Nanobody substitutions against a bacterial mRNA interferase

Target, bacterial mRNA interferase: MVSARVANIRRYGLYWANLDPTRGSEIAKTRPVLVVSPDAMNQRVDTVVVCPLTSQLHPQWASRVACDCDGRPSEVAVDQIRTVSKSRLGKTLGKLDSATAAEVRAVIRLLYAEI

Starting nanobody binder, numbered sequentially along the chain: EVQLVESGGGLVQPGGSLRLSCAASGFLFGVRSMSWVRQAPGKGLEWIGRIDVEGNTNYNPSLKSLVTISRDNSKNTLYLQMNSLRAEDTATYYCARTIHNIPSSDPERIAEFGYWGQGTTVTVSS

In silico complex, binder last:
Amino acid sequence: MVSARVANIRRYGLYWANLDPTRGSEIAKTRPVLVVSPDAMNQRVDTVVVCPLTSQLHPQWASRVACDCDGRPSEVAVDQIRTVSKSRLGKTLGKLDSATAAEVRAVIRLLYAEI
Amino acid sequence: EVQLVESGGGLVQPGGSLRLSCAASGFLFGVRSMSWVRQAPGKGLEWIGRIDVEGNTNYNPSLKSLVTISRDNSKNTLYLQMNSLRAEDTATYYCARTIHNIPSSDPERIAEFGYWGQGTTVTVSS
């Protein structure tokens, strides 16, 4: 029996997560997610903010950050940022590098900044 | 379409300096990390370094005393300054929009997820 929850969830950590149920064009299924909420929040509440990873690549979309996940070409879908329960997170897949994490922060700012 | 165009290559004497430029178009340059990579004749790809969106640089340890990477986001341009050039620095130099955090001598990993320019050739010769 595998634990339903990872004990030490960290910002910019990659985890398997069950994202179902979803609606419409929301990214669904069990897939890797990137935790983007700060660790002060991650330590205090039962939810985390995540961006799912997808192998359905859209390199022209400014909302996507290209990355490598387990040796496979992937994108962090910042356009699909959402809050999930920690109970949805499973096994860790490692941690995103600092340069890619900086890119994710820049894209988050791009999507929410007022022009 | 994503385009990366390198320029500034040429013939230079040993001990000389050279500044390469990479003009980027077709994507939001200011929100992307950028890399320089080179390939000497008959050799594999060698990662030179990376500059992230915040201006932080990481260099191949064997090259970091020779190179400086900078960017001008207002001009969508990436730069590579090279100093104290040696014959072994003869190579084709590429800029790349790479997605990897980790320097690697593995050519498949370096090339796998990025967009690349066509390269500019630097020849260091007496």

All structures and binding effects described here were computed, and none is an experimental finding.

1. Let's talk about R32E+R97L+N101H. These binder substitutions were predicted to hurt binding badly. R32 had formed a salt bridge with target E103 and hydrogen bonds to the target backbone at W61, A62 and R64. N101 had hydrogen-bonded to target D97, while R97 only grazed target P59. Glutamate beside E103 probably brought repulsion, but the variant could not be placed reliably and no substitution was isolated. The starting design remained the template.

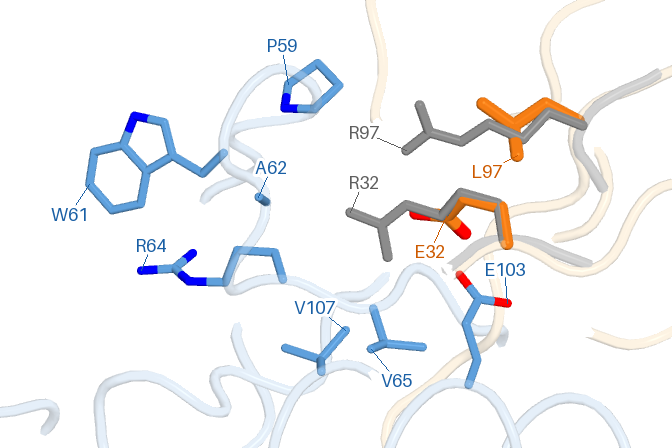
R32E and R97L overlaid on the starting pose near target P59, A62, R64 and E103, with old side chains gray, new ones orange and target residues blue. Here and below, any dashes link polar atoms that lie close in one sampled model; the text counts only contacts that most of the models share.

2. Following F113L, the modelled complex was about equally stable. In CDR3, F113 had rested against target P73, whereas leucine only brushed target L57, A66 and P73. The ring's packing apparently contributed little, and the substitution was not kept.

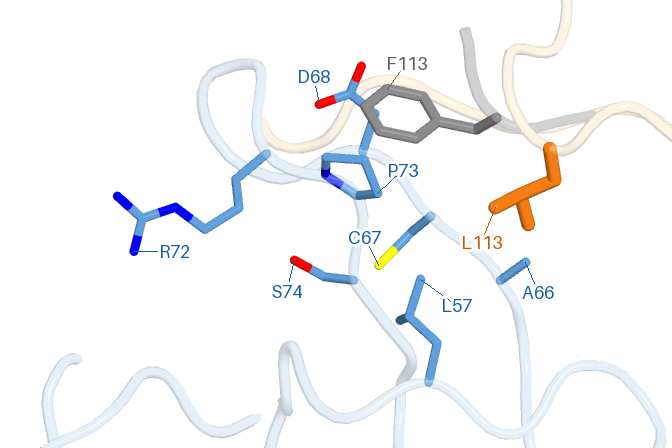
F113L beside target L57, A66 and P73.

3. Note on S33F+S105D+A111S: predicted binding went down sharply. The backbone of S33, in CDR1, had hydrogen-bonded to target E103, while the two CDR3 residues had no lasting contacts. A phenyl ring may have crowded that backbone bond, although no dependable structure emerged to show it. The template was unchanged.

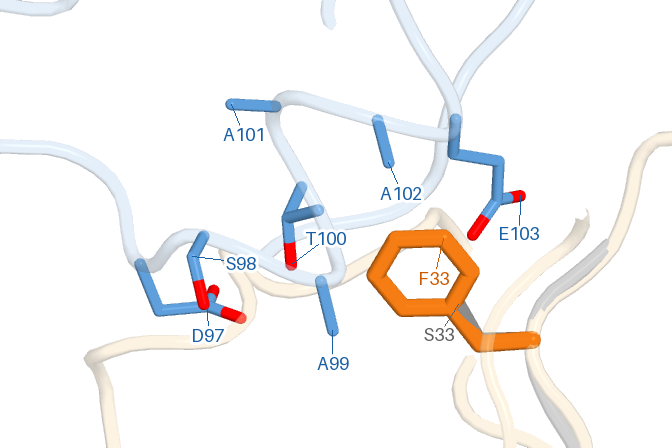
S33F overlaid on the template pose near target A99 and E103.

4. With R97I+I99N+H100K, predicted affinity fell steeply. In CDR3, I99 had packed against target A66 and C67, and H100 against target D68, while R97 hardly reached the target. Polar asparagine plausibly suited the small nonpolar patch poorly, but the binding mode was uncertain and any of the three could have mattered. None was retained.

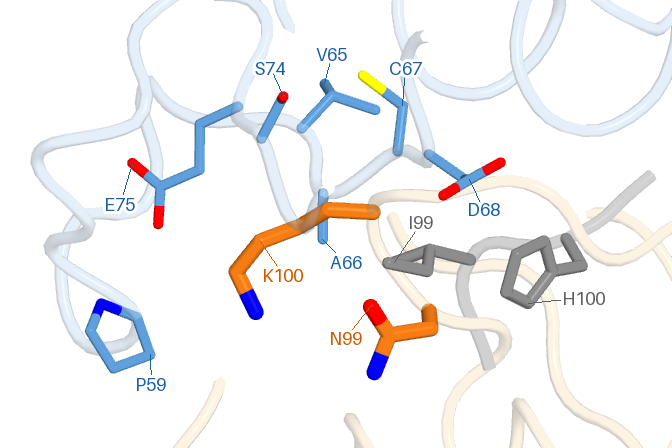
I99N and H100K overlaid on the template pose near target A66, C67 and D68.

5. Let's talk about R109P. It helped predicted binding and entered the template. In CDR3, R109 had formed a salt bridge with target D68, whereas proline made no persistent contact. Elsewhere, binder H100 gained a backbone-to-backbone hydrogen bond with target A66 and packing against C67, and binder S33 added a hydrogen bond to target E103. Proline restricts the backbone, so it may have favored a loop shape worth more than the lost charge pair.

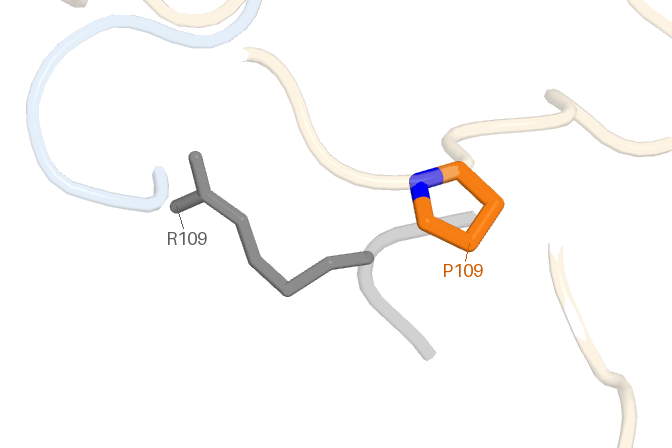
R109P, with the earlier binder overlaid on the new pose and no target residue near enough to draw.

6. Following V31Y, the complex was predicted to be far less stable. V31, in CDR1, had sat against A106 on a target helix. Alanine lets a partner approach closely, and tyrosine was probably too large for that fit, though its position could not be established. Valine stayed.

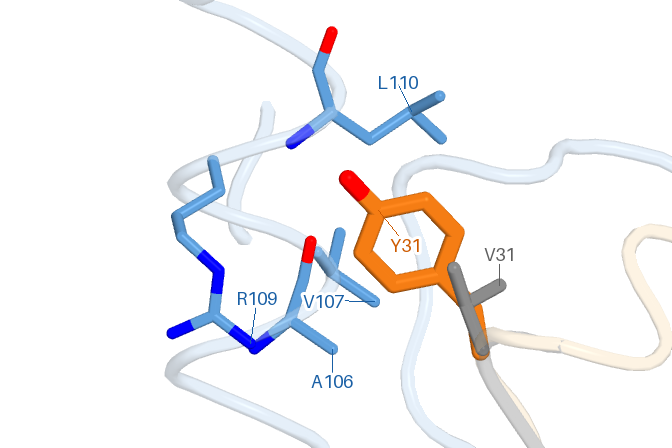
V31Y overlaid on the template pose near target A106 and L110.

7. Note on R50N: computed binding went down a long way. In the template, R50 of CDR2 formed a salt bridge with target D97 and packed against A99. Asparagine kept neither contact, and binder P103 also lost its packing against target G94. The shorter, neutral side chain apparently could not span the gap, and it was not adopted.

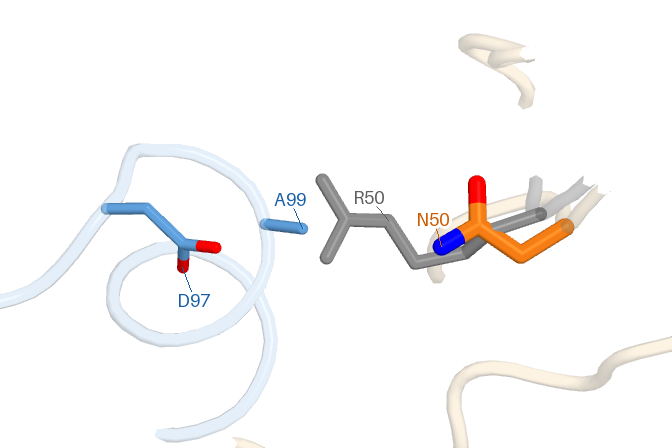
R50N beside target D97 and A99.

8. With S33M+R50Y+E108T, predicted affinity rose, and this variant became the template. M33 kept the backbone bond to target E103 and exchanged serine's additional hydrogen bond for packing against target A99. Y50 also lay against A99, without the salt bridge, while position 108 stayed out of contact. Binder I99 gained packing against target A66, and binder H100 traded contacts with target A66, C67 and T100 for hydrogen bonding and packing with D97. Fuller coverage of the nonpolar A99 may have offset the lost polar bonds.

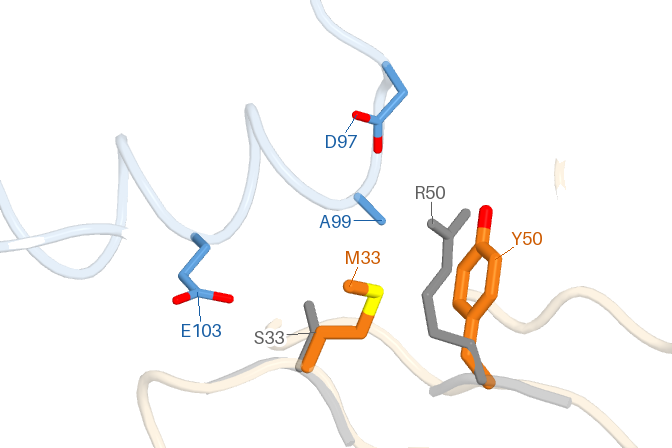
S33M and R50Y beside target D97, A99 and E103.

9. Let's talk about M33S. This reversion hurt predicted binding, so methionine stayed. Serine preserved the backbone bond to target E103 but gave up the packing against A99. Binder H100 picked up contact with A99 while losing its hydrogen bond to target D97. The comparison isolated a benefit of methionine over serine in this template, perhaps through both direct packing and the positioning of H100.

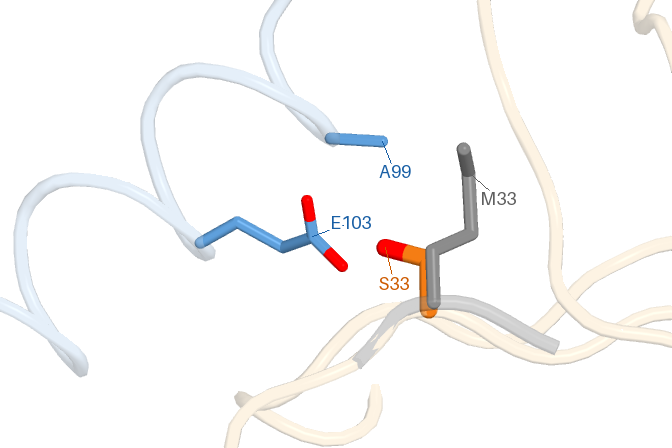
M33S beside target A99 and E103.

10. Following Y50H+N101D+I110M, the modelled complex was much less stable. Y50 had covered target A99, I110 had packed against target D68, and N101 had skimmed the target from D68 to G71. An aspartate near target D68 and D70 could have been repelled, but without a trustworthy structure the cause remained open. The template was unchanged.

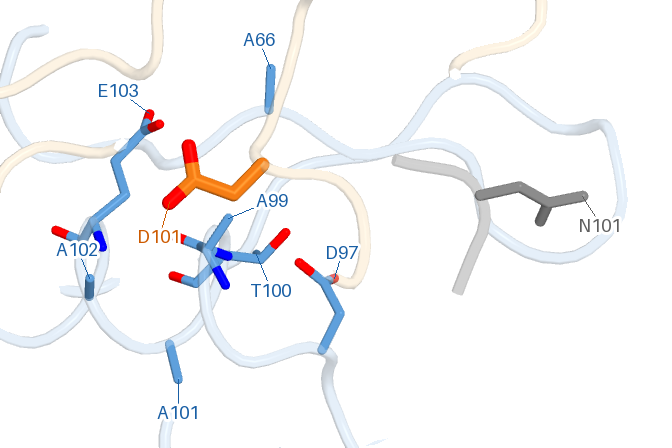
N101D overlaid on the template pose, with target A66, D97 and T100.

11. Note on M33A+Y50R+P103F: predicted binding stayed roughly put. A33 kept the backbone bond to target E103 and packed against that residue instead of A99, which binder R50 still touched. In CDR3, P103 had contacted target L14, L93 and G94, whereas phenylalanine met C69, D70 and L93. Binder N101 gained a hydrogen bond and packing with target D70. Gains and losses may have cancelled, and the variant was not carried forward.

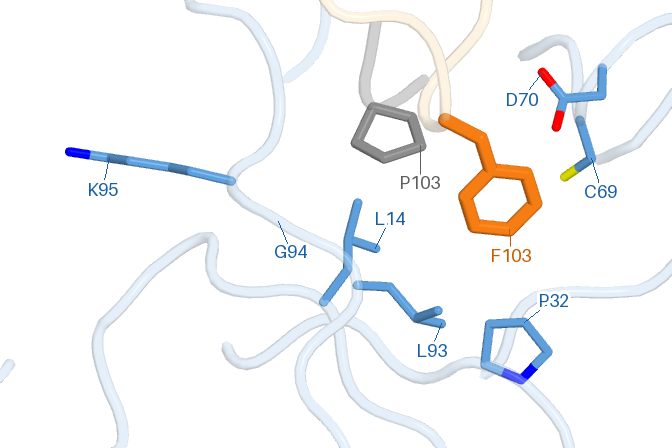
P103F among target L14, C69, D70, L93 and G94.

12. With M33Y+N58E+S105D, expected affinity fell heavily. Of the replaced residues, only M33 had held steady contacts, with target A99 and E103. No reliable arrangement was found, as with the earlier variant containing F33. An aromatic ring may have been too bulky here, but both variants also carried S105D, so that explanation was not isolated. The template stood.

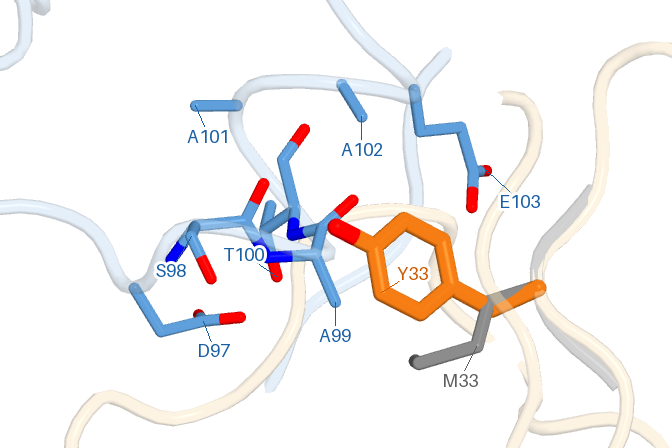
M33Y overlaid on the template pose near target A99 and E103.

13. Let's talk about H100S. It severely hurt predicted binding and was dropped. H100 had paired its backbone with that of target D68, while also packing against and hydrogen-bonding to target D97. Serine could in principle keep the backbone bond, so the lack of a convincing complex suggested that the histidine ring's reach and bulk mattered.

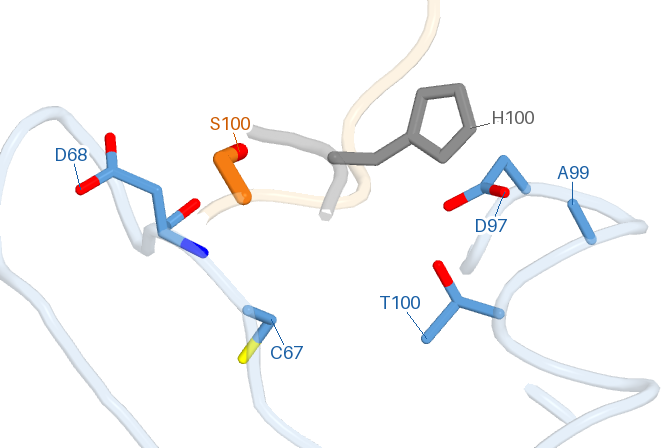
H100S overlaid on the template pose near target D68 and D97.

14. Following V31E+E54D+I102H, the computed complex was far less stable. V31 had touched target A106, and E54 had packed against target A102 and formed a salt bridge with R105. I102 had nestled among target L14, C67, C69 and L96, with a backbone bond to D68. The variant put polar groups at nonpolar contacts and shortened the acidic side chain. Any of these could explain why it found no clear placement, and none was kept.

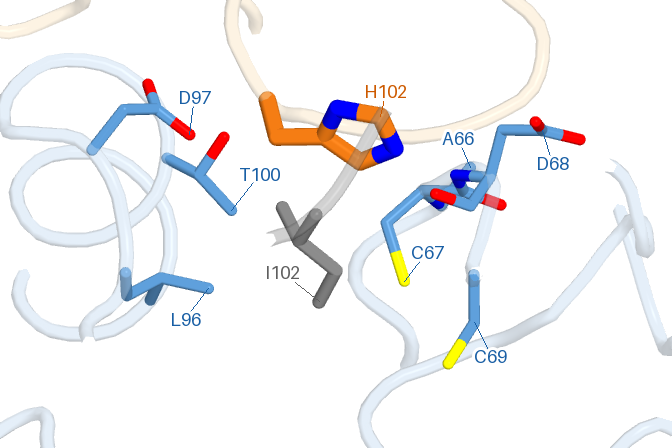
I102H overlaid on the template pose near target C67, D68, C69 and L96.

15. Note on R32A+R97Q+I102F: predicted binding went down drastically. Alanine removed the charged group with which R32 had engaged target E103 and the backbone of A62 and R64. Phenylalanine, though hydrophobic, may have overfilled the site of I102 beside target L14 and L96. R97 had made no steady contact. The new geometry was too uncertain to separate these effects, and the template was retained.

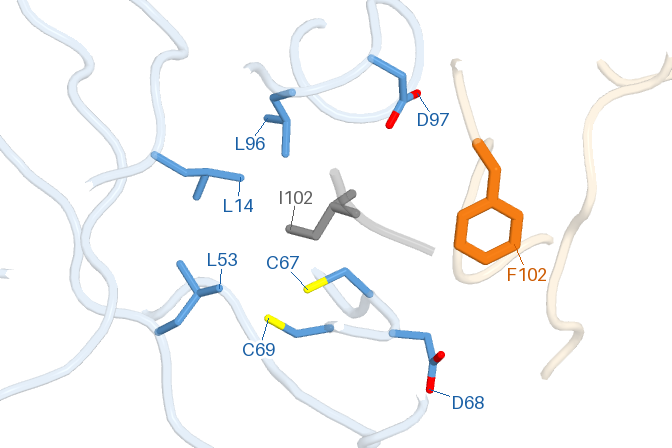
I102F overlaid on the template pose near target L14, C67 and L96.

16. With R32Y+I99G+I110L, modelled affinity fell far below that of the template, which stayed in place. Tyrosine could not reproduce the salt bridge from R32 to target E103. Glycine removed the side chain that had lain along target A66, C67 and D68, and may have loosened CDR3. I110L, beside target D68, was chemically milder, but no credible complex was available to apportion the loss.

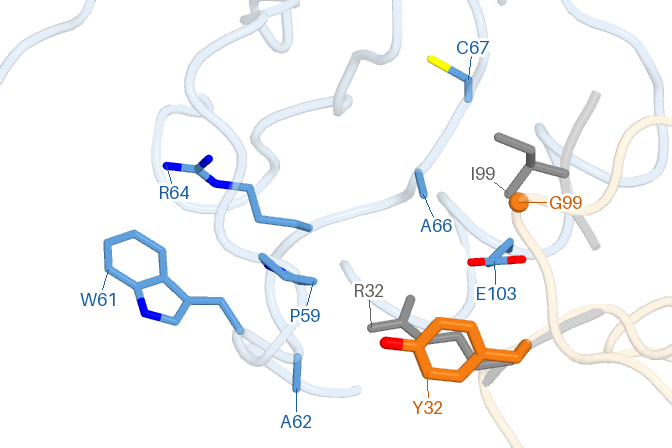
R32Y and I99G overlaid on the template pose near target A62, R64, A66, C67 and E103.

17. Let's talk about V31H+R97V+P103V. The combination greatly hurt predicted binding and was set aside. Histidine put a larger, polar ring where V31 had met target A106. Valine replaced the rigid P103 against target L14, L93 and G94, while R97 had lacked a steady partner. Crowding or a changed loop shape was plausible, although the bound structure remained unresolved.

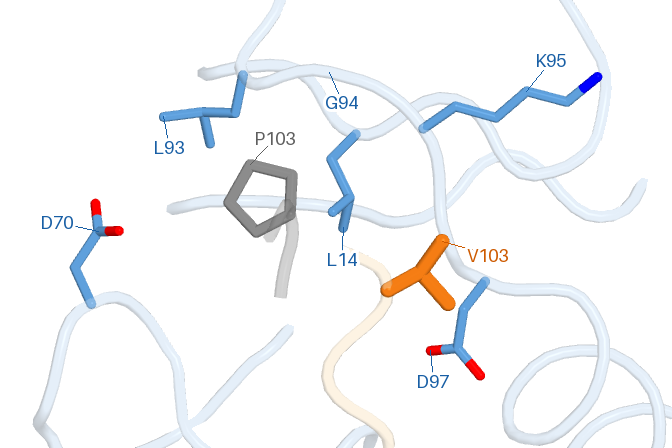
P103V overlaid on the template pose near target L14, L93 and G94.

18. Following M33T+Y50R+N101K, the predicted complex was more stable, and all three substitutions were kept. T33 gave up packing against target A99 but added a hydrogen bond to E103 alongside the backbone bond. R50 covered A99 and regained the salt bridge to target D97, while K101 only grazed target D68. Binder H100 left D97, gaining a backbone bond with target A66 and both packing and a hydrogen bond with target T100. Binder I102 lost contact with target C69. The rearranged polar network may explain the gain, but no single substitution could be credited.

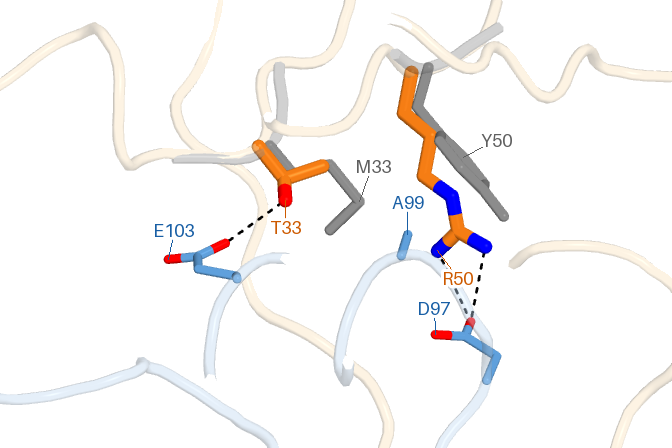
M33T and Y50R beside target D97, A99 and E103.

This last variant was the best overall, with predicted binding far better than that of the starting design. Its net substitutions were S33T+N101K+E108T+R109P.

Final binder: EVQLVESGGGLVQPGGSLRLSCAASGFLFGVRTMSWVRQAPGKGLEWIGRIDVEGNTNYNPSLKSLVTISRDNSKNTLYLQMNSLRAEDTATYYCARTIHKIPSSDPTPIAEFGYWGQGTTVTVSS

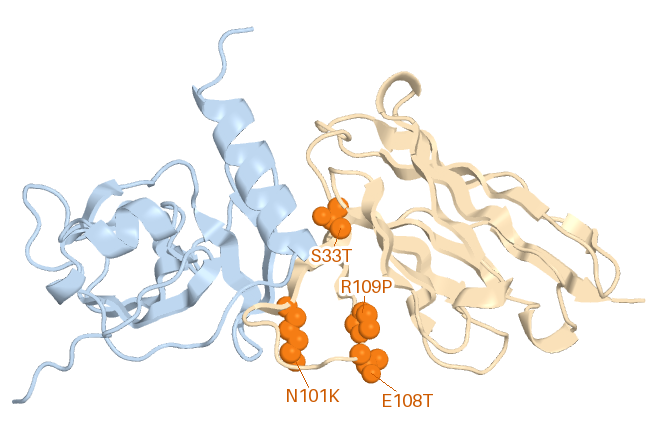
The whole final complex, with the target pale blue, the binder pale orange and side chains that differ from the start as orange spheres.

Along the target helix, the predictions favored close packing flanked by complementary charges. Binder L28, V31 and V53 covered target L110, A106 and A102. Binder R32 paired with target E103 and bonded to the target backbone, E54 paired with target R105, and R50 with target D97. Position 50 appeared to need enough reach to touch target A99, which tyrosine also supplied. Position 33 bonded to E103 through its backbone and accommodated threonine, methionine or alanine, depending on the accompanying substitutions.

In CDR3, the favored design placed I99 against target A66 and C67, and I102 against target L14 and L96. Backbone bonds ran from H100 and I102 to the target strand around D68, and from S104 to target K95. Histidine at 100 and proline at 109 each had support from a single substitution, although the proline made no steady contact.

The predictions argued directly against tyrosine at binder position 31, asparagine at 50 and serine at 100. Less certainly, because the substitutions came in groups, they disfavored replacing R32, I99 or I102, putting an aromatic ring at 33, and adding aspartate at 101 or 105.